# Side-chain swaps in a minibinder against a CHRD domain-containing protein

The target is a CHRD domain-containing protein.

Target sequence: MVFAADSGSAKLNPQNNSGESGTATLTKAGDNQTKVVLDVKGGPSGVSQPVHIHKGSCDKLDPKPTYPLSPLVNGKSETTVNASLDSLEKGGYAINGHKSAQEASTYVFCGPIGSM

Starting binder sequence: MFEEIEKALDNAKTLKELIKVKEKFYKEVMKDEKNPEIIAAMNGTKKYKDEVANLLKEGKVKTKEQREKLFRIHLQTLYPAVEFVRNKMAQQ

In silico complex, binder last:
């Protein structure tokens, strides 16, 4: 039996004292496609929170997002992005959440892809 | 419109250039806009602009590092705002 994983992860840590934390699970979804699933706790009910993959570390993210993700609603988001899992794990990316569209400059969680 | 704004955001090199892009975006969106969700998102962008202006009034932007931080903060606000408004207008 060969144990091989077609998956990666990110631990999502709170930012700006939001109390929001959780995980992202990244699974290979085909050639050059990755399914990205977020499970975040501590956020507001019913609020749509923008989420993106950005290049950089959580301390110094490129402000231009590289890949948009489905907004986080009730702690859940699921997106298939047109990027390979390998490129996402090796490209120096992080998953980053914003408080709301109206307060998008306030980050509420961030996690480097490949962390956990 | 949104492609031009996004390209202009990508190409802005100074805080002054970025503020001009923001003002153009605001003017184009708010010209005849009546959707309250879009209006609310644009007012949030203006709120952040006002916070930056207060920093400038207080004399707290003295160094290159502080100006670069302001530049980054404007981009952090503008990219998601453009994305949100574009997606909302596409639903109409």
């Amino acid at each position: 039996m060969v144990f091989a994983a077609d998956s990666g992860s990110a631990k999502l840590n709170p930012q700006n004292n939001s109390g929001e934390s959780g995980t992202a699970t990244l699974t290979k979804a085909g050639d050059n496609q990755t399914k990205v699933v977020l499970d975040v706790k501590g956020g507001p009910s019913g609020v749509s929170q923008p989420v993106h993959i950005h290049k950089g570390s959580c301390d110094k993210l490129d402000p231009k997002p590289t890949y948009p993700l489905s907004p986080l609603v009730n702690g859940k988001s699921e997106t298939t992005v047109n990027a390979s899992l390998d490129s996402l794990e090796k490209g120096g990316y992080a998953i980053n959440g914003h408080k709301s569209a109206q307060e998008a400059s306030t980050y509420v969680f961030c996690g480097p892809i490949g962390s956990m | 419109m949104f492609e031009e704004i996004e390209k202009a955001l990508d190409n802005a090199k100074t805080l002054k250039e970025l503020i001009k892009v923001k003002e153009k975006f605001y003017k184009e969106v708010m010209k005849d806009e009546k959707n309250p969700e879009i209006i609310a998102a644009m007012n949030g962008t203006k709120k952040y602009k006002d916070e930056v202006a207060n920093l400038l009034k207080e004399g707290k932007v003295k160094t290159k590092e502080q100006r670069e931080k302001l530049f980054r903060i404007h981009l952090q606000t503008l990219y998601p705002a453009v994305e949100f408004v574009r997606n909302k207008m596409a639903q109409q």

All structures and binding effects described here are computed predictions, and none has been measured.

## Step 1: alanine in place of Leu75

Is binding preserved, improved or reduced with alanine in place of the binder's Leu75? It is predicted to be preserved.

Leucine, on helix 4, rests against the target's loop residue Pro63, and alanine still reaches that ring, suggesting that the longer side chain is dispensable. The starting binder remains the template, the best design so far and the basis for the next swap.

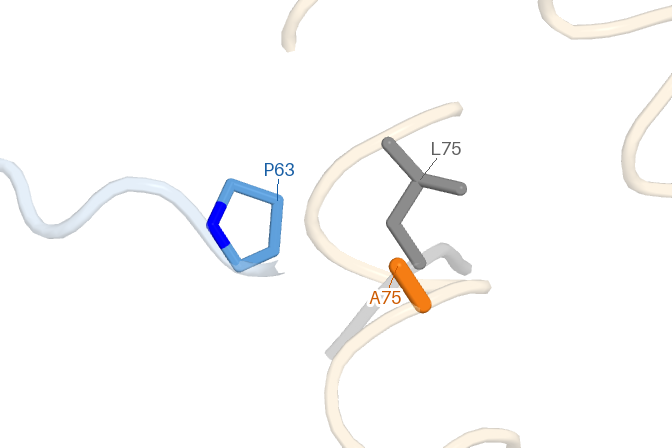
Alanine (orange) in place of binder Leu75 (gray), with the target's Pro63 (blue). The close-ups each come from a single predicted structure, whose polar contacts are dashed; only those that persist from model to model count as bonds in the text.

## Step 2: tryptophan in place of Arg72

Is tryptophan in place of the binder's Arg72 a help, a hindrance or neither? A hindrance, with weaker binding predicted.

Arginine, on helix 4, hydrogen-bonds to the backbone of target Leu61 and lies against target Pro63. With tryptophan, the binder cannot be placed reliably on the target. A rigid ring may fit this loop less well than a flexible, polar chain. The template keeps arginine.

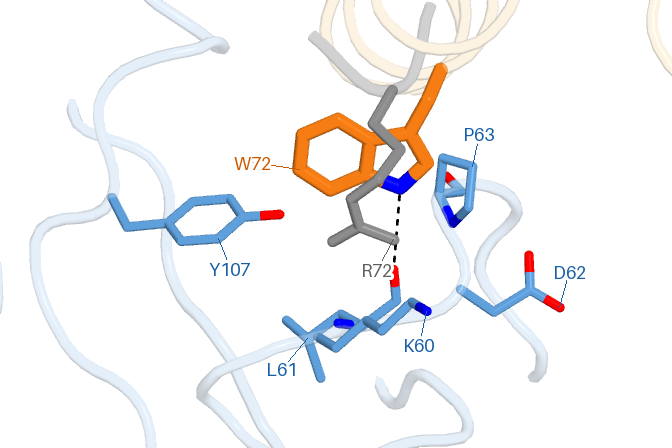
Tryptophan in place of binder Arg72, with target Lys60, Leu61, Asp62, Pro63 and Tyr107.

## Step 3: leucine in place of Ala41, methionine in place of Glu83

Do leucine in place of Ala41 and methionine in place of Glu83 improve the binder's complementarity with the target? Yes, predicted binding improves.

On helix 3, alanine only grazes target Gln102, whereas leucine meets target Ala101. On helix 4, methionine gives up glutamate's hydrogen bond to target His52 and lies against target Pro65 and Pro68. Added nonpolar contact may help, but neither swap can be credited alone. Both enter the template.

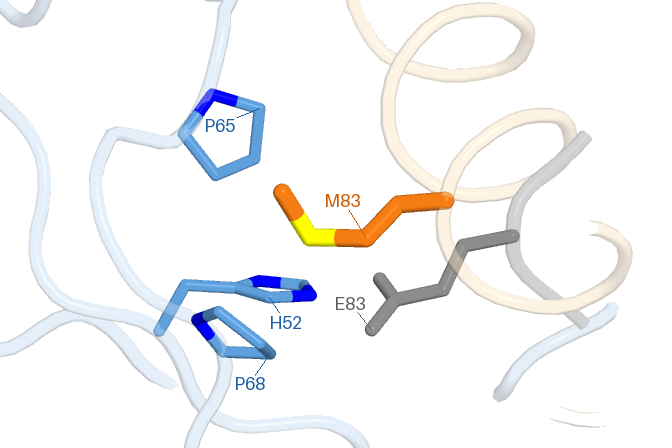
Methionine in place of binder Glu83, with target His52, Pro65 and Pro68.

## Step 4: valine in place of Pro80

Does valine in place of the binder's Pro80 reduce binding? No, it is predicted to increase it.

Proline touches the target's His52 and Ala104, while valine sits against its strand residues His52 and His98. Binder Tyr48 and Ile73 also pick up contact with target Ser105. Valine restores the backbone NH that proline lacks, which may steady helix 4. It joins the template.

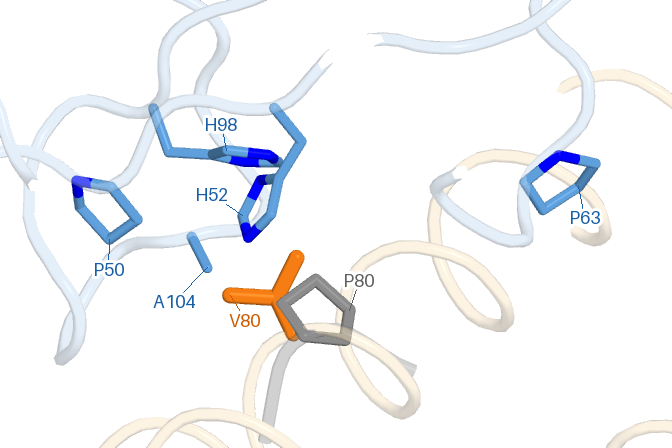
Valine in place of binder Pro80, with target Pro50, His52, Pro63, His98 and Ala104.

## Step 5: arginine in place of Gln76

Does arginine in place of the binder's Gln76 impair binding? Yes, modelled binding is impaired.

In the template, this helix 4 glutamine hydrogen-bonds to the target's His54, Asn96, His98 and Tyr107. Arginine covers much the same surface but forms no hydrogen bond there, so the likely cost is burying a long, charged side chain without a partner. Glutamine stays.

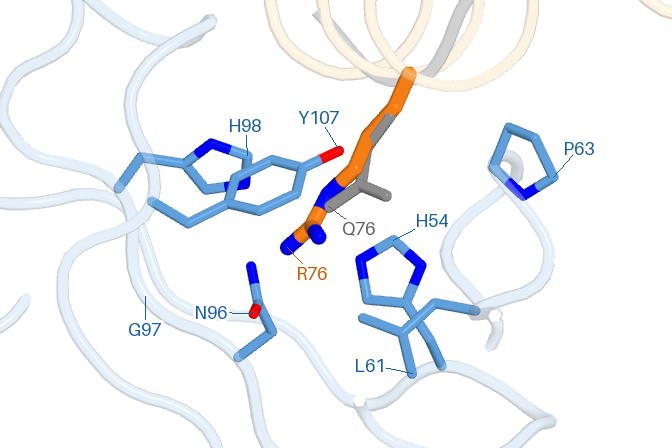
Arginine in place of binder Gln76, with target His54, Pro63, Asn96, His98 and Tyr107.

## Step 6: phenylalanine in place of Leu75

What's the verdict on phenylalanine in place of the binder's Leu75? Very unfavourable, with far weaker binding predicted.

Leucine touches target Pro63, but the phenylalanine variant has no dependable bound arrangement. Since leucine and alanine both fit here, the aromatic ring is probably too bulky for the space beside the target loop. The template is unchanged.

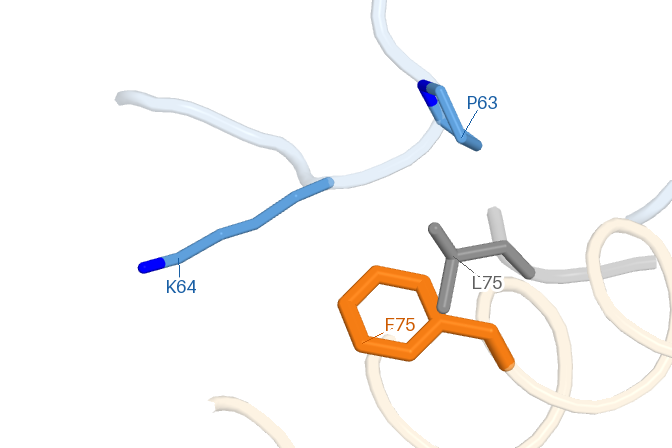
Phenylalanine in place of binder Leu75, with target Pro63 and Lys64.

## Step 7: histidine in place of Tyr48

Is binding preserved, improved or reduced with histidine in place of the binder's Tyr48? Greatly reduced, according to the prediction.

Tyrosine reaches from helix 3 to the target's loop residue Ser105. With histidine, the binder's position becomes uncertain. The smaller, more polar ring may fill the space poorly, though this contact alone hardly explains so large a loss. Tyrosine is retained.

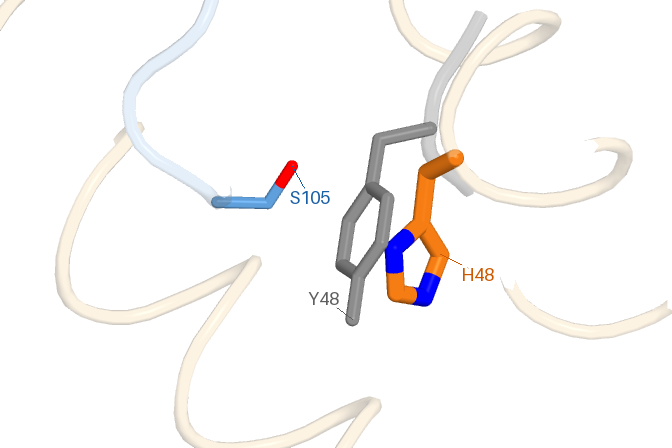
Histidine in place of binder Tyr48, laid onto the earlier design's pose, with target Ser105.

## Step 8: tyrosine in place of Arg72

Is tyrosine in place of the binder's Arg72 a help, a hindrance or neither? A severe hindrance to predicted binding.

Arginine now lies against target Lys60 and Pro63, close to the lysine's positive charge. Tyrosine removes that pairing of like charges, yet yields no convincing complex. As with tryptophan, an aromatic ring seems to suit this spot badly, and the swap is dropped.

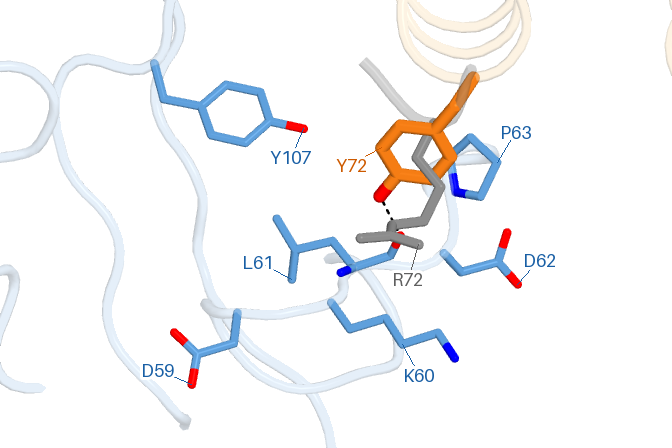
Tyrosine in place of binder Arg72, with target Asp59 through Pro63 and Tyr107.

## Step 9: tyrosine in place of Met83

Does tyrosine in place of the binder's Met83 improve complementarity at the interface? No, computed binding is essentially unchanged.

Methionine touches target His52, Pro65 and Pro68, and tyrosine keeps only Pro65. Elsewhere, binder Glu6 gains a salt bridge to target Lys64, which may offset the lost packing. The template keeps methionine.

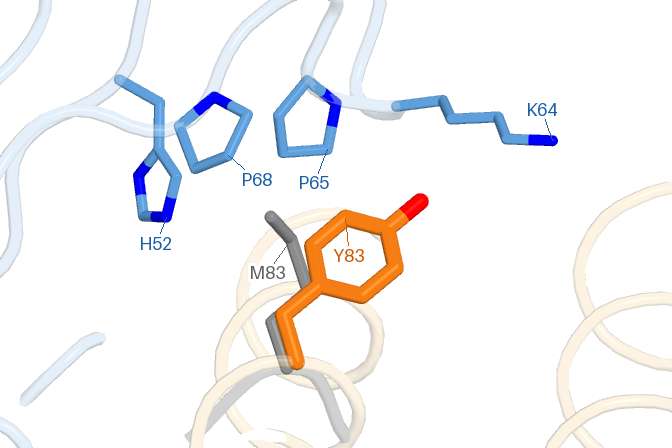
Tyrosine in place of binder Met83, with target His52, Lys64, Pro65 and Pro68.

## Step 10: serine in place of Asp10, alanine in place of Met83

Do serine in place of the binder's Asp10 and alanine in place of its Met83 reduce binding? Yes, they are predicted to reduce it.

Aspartate, on helix 1, forms a salt bridge with target Lys64, while methionine covers target His52, Pro65 and Pro68. Neither small replacement keeps a lasting hold on the target. Either loss, or both, could be responsible, and neither swap is kept.

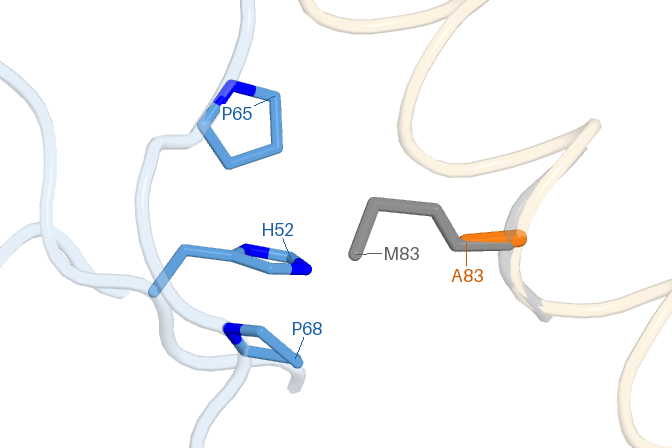
Alanine in place of binder Met83, with target His52, Pro65 and Pro68.

## Step 11: glutamate in place of Met83

Does glutamate in place of the binder's Met83 impair binding? No, it improves predicted binding.

Glutamate leaves target Pro65 and Pro68 but regains the hydrogen bond to target His52. A polar partner for that histidine appears to be worth more here than nonpolar packing. This hints that leucine supplies the gain in step 3, although the template has since changed. Glutamate is carried forward.

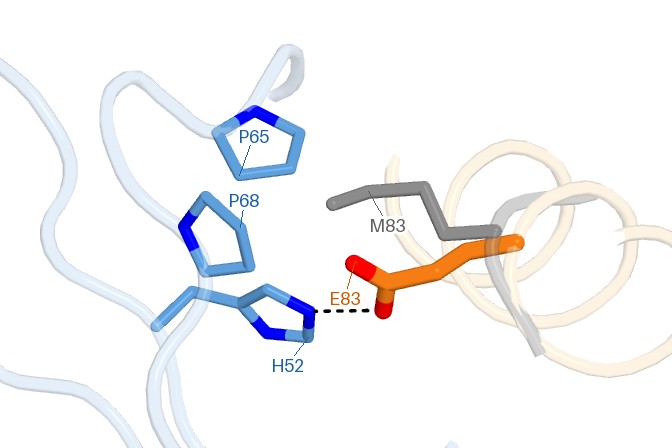
Glutamate in place of binder Met83, with target His52, Pro65 and Pro68.

## Step 12: leucine in place of Gln76, tryptophan in place of Val80

What's the verdict on leucine in place of the binder's Gln76 with tryptophan in place of its Val80? Strongly unfavourable: binding is expected to be much weaker.

No trustworthy complex emerges. Leucine cannot make glutamine's side-chain hydrogen bonds, and tryptophan may overfill valine's place among target Pro50, His98 and Ala104. The two effects cannot be separated, and the template takes neither swap.

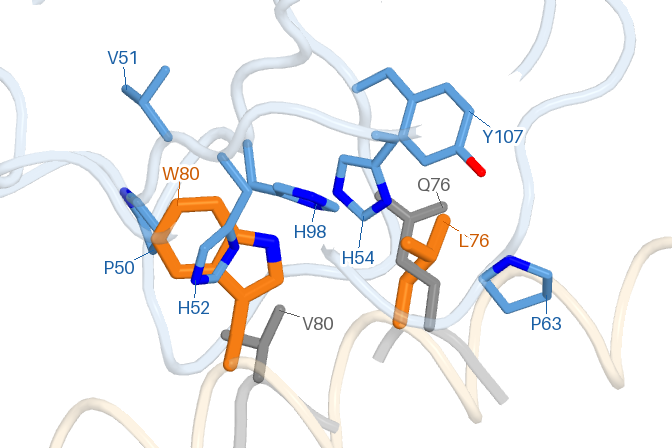
Leucine and tryptophan in place of binder Gln76 and Val80, with target Pro50, His52, His54, His98 and Tyr107.

## Step 13: alanine in place of Leu75

Is binding preserved, improved or reduced with alanine in place of Leu75 in the current template? Improved, the prediction says.

Both side chains touch target Pro63. With alanine, binder Arg72 loses its contact with that proline, and its charge no longer sits close to that of target Lys60, perhaps easing repulsion. The same swap is neutral in step 1, so its value seems to depend on the surrounding residues. Alanine enters the template.

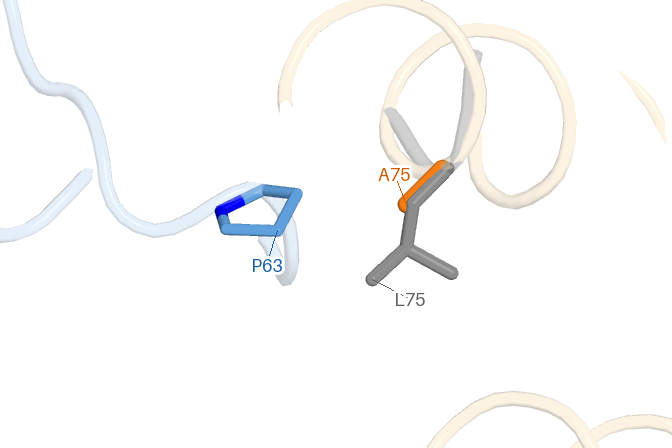
Alanine in place of binder Leu75, with target Pro63.

## Step 14: alanine in place of Leu41, threonine in place of Gln76

Are alanine in place of the binder's Leu41 and threonine in place of its Gln76 a help, a hindrance or neither? A help to modelled binding.

Alanine keeps leucine's contact with target Ala101. Threonine trades glutamine's network for a hydrogen bond to the backbone of target Pro63. Binder Ala40 now meets target Gln102, and binder Val80 meets target His52. Shorter side chains may let the helices settle closer, but the credit belongs to the pair. Both are kept.

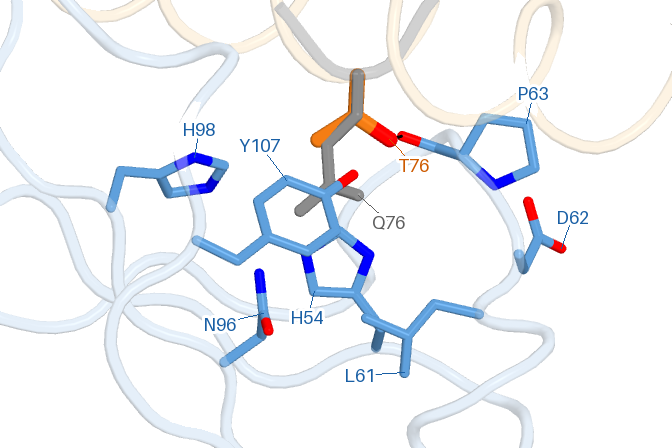
Threonine in place of binder Gln76, with target His54, Pro63, Asn96, His98 and Tyr107.

## Step 15: glutamate in place of Val80, lysine in place of Glu83

Do glutamate in place of Val80 and lysine in place of Glu83 improve the binder's complementarity with the target? No, predicted binding worsens sharply.

The binder finds no well-defined seat. Glutamate would bring a charge into valine's niche among target Pro50, His52, His98 and Ala104, while lysine reverses the charge of the residue that hydrogen-bonds to target His52. Either could be damaging, and the template stands.

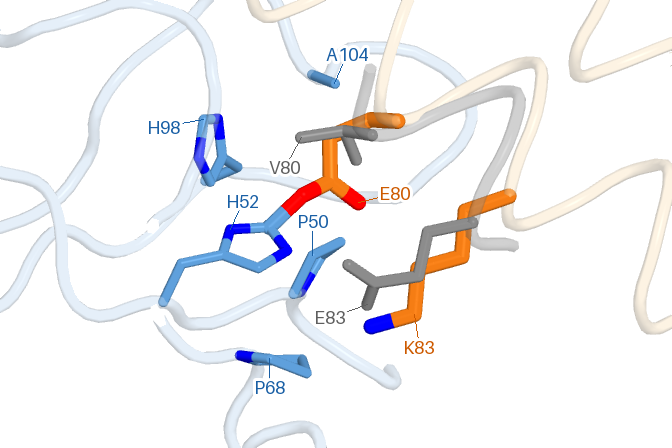
Glutamate and lysine in place of binder Val80 and Glu83, with target Pro50, His52, Pro68, His98 and Ala104.

## Step 16: leucine in place of Gly44, aspartate in place of Tyr79

Do leucine in place of the binder's Gly44 and aspartate in place of its Tyr79 reduce binding? Yes, a large reduction is predicted.

Glycine, on helix 3, just brushes target Gln102, and tyrosine, on helix 4, lies across target Pro63, Lys64 and Pro65. How the variant would dock is unclear. Leucine may crowd the interface, or aspartate may be a poor substitute for a broad ring against prolines. Neither is adopted.

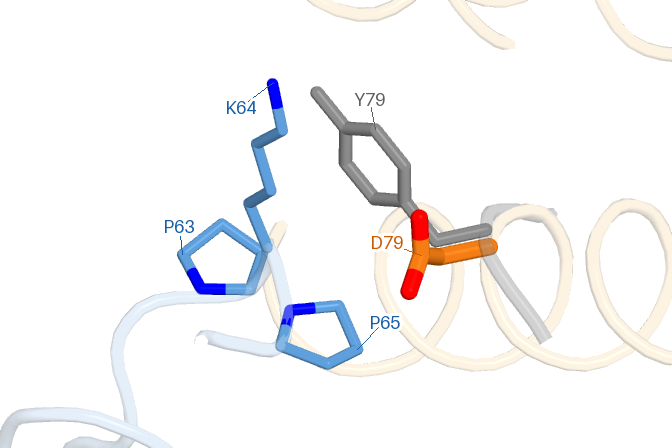
Aspartate in place of binder Tyr79, laid onto the earlier design's pose, with target Pro63, Lys64 and Pro65.

## Step 17: phenylalanine in place of Lys22

Does phenylalanine in place of the binder's Lys22 impair binding? No, computed binding improves.

Neither residue at this helix 2 position touches the target consistently, and binder Ala40 loses its contact with target Gln102. The contacts do not explain the gain, though an effect on the binder's own fold is possible. Phenylalanine joins the template.

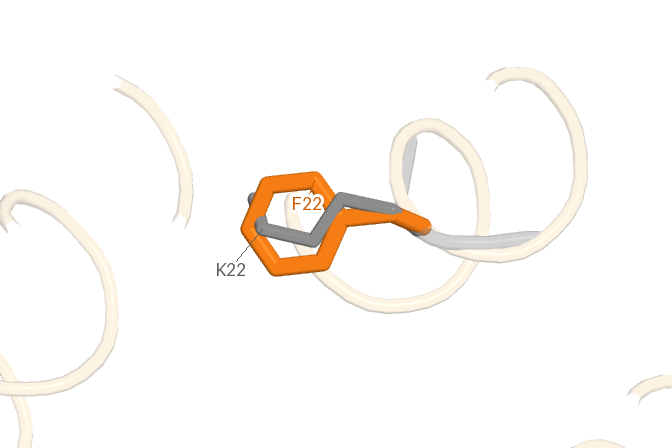
Phenylalanine in place of binder Lys22, with no target residue near enough to be drawn.

## Step 18: phenylalanine in place of Thr76, leucine in place of Glu83

What's the verdict on phenylalanine in place of the binder's Thr76 with leucine in place of its Glu83? Highly unfavourable, with much weaker binding expected.

The hydrogen bonds to target Pro63 and His52 disappear and the binder shifts. Phenylalanine only skims target Ala101, leucine finds no stable partner, and binder Ile73 leaves target Tyr107. Lost polar anchoring and added bulk may both contribute. The template is unchanged.

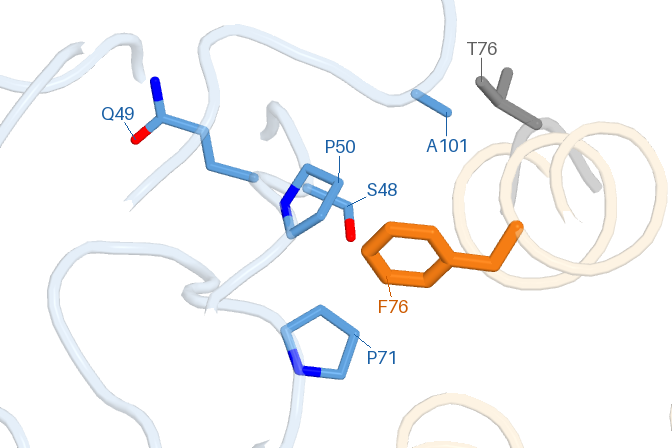
Phenylalanine in place of binder Thr76, with the old binder laid onto the new pose, beside target Ser48, Gln49, Pro50, Pro71 and Ala101.

## The best design overall

The template from step 17 is the best design, and it is predicted to bind far better than the start. It carries phenylalanine in place of Lys22, alanine in place of Leu75, threonine in place of Gln76 and valine in place of Pro80. Binder positions 41 and 83 are back to their starting residues.

Final binder sequence: MFEEIEKALDNAKTLKELIKVFEKFYKEVMKDEKNPEIIAAMNGTKKYKDEVANLLKEGKVKTKEQREKLFRIHATTLYVAVEFVRNKMAQQ

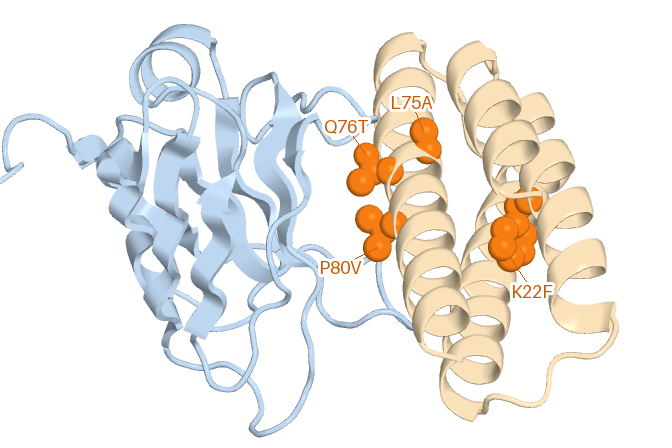
The whole final complex, with the target pale blue, the binder pale orange and the side chains that differ from the start as orange spheres.

## What this target wants from a binder

The predictions favour an interface carried by binder helix 4, with compact side chains at its centre. These are alanine at 75 against target Pro63, threonine at 76 hydrogen-bonded to that proline's backbone, and valine at 80 against target His52 and His98.

Around that centre, the favoured binder has a flexible arginine at 72, a tyrosine at 79 across the target loop from Pro63 to Pro65, and a glutamate at 83 to hydrogen-bond with target His52. Binder Tyr48 adds support against target Ser105, and binder Asp10 pairs with target Lys64. Phenylalanine at binder position 22 is favoured too, for reasons the interface does not show. The evidence for binder positions 10, 79 and threonine at 76 comes only from paired swaps.

The predictions argue most directly against aromatic rings at binder positions 72 and 75, histidine at 48, arginine at 76 and proline at 80. Paired swaps also caution against large nonpolar residues at 76, bulk or charge at 80, lysine at 83, and leucine at 44 together with aspartate at 79.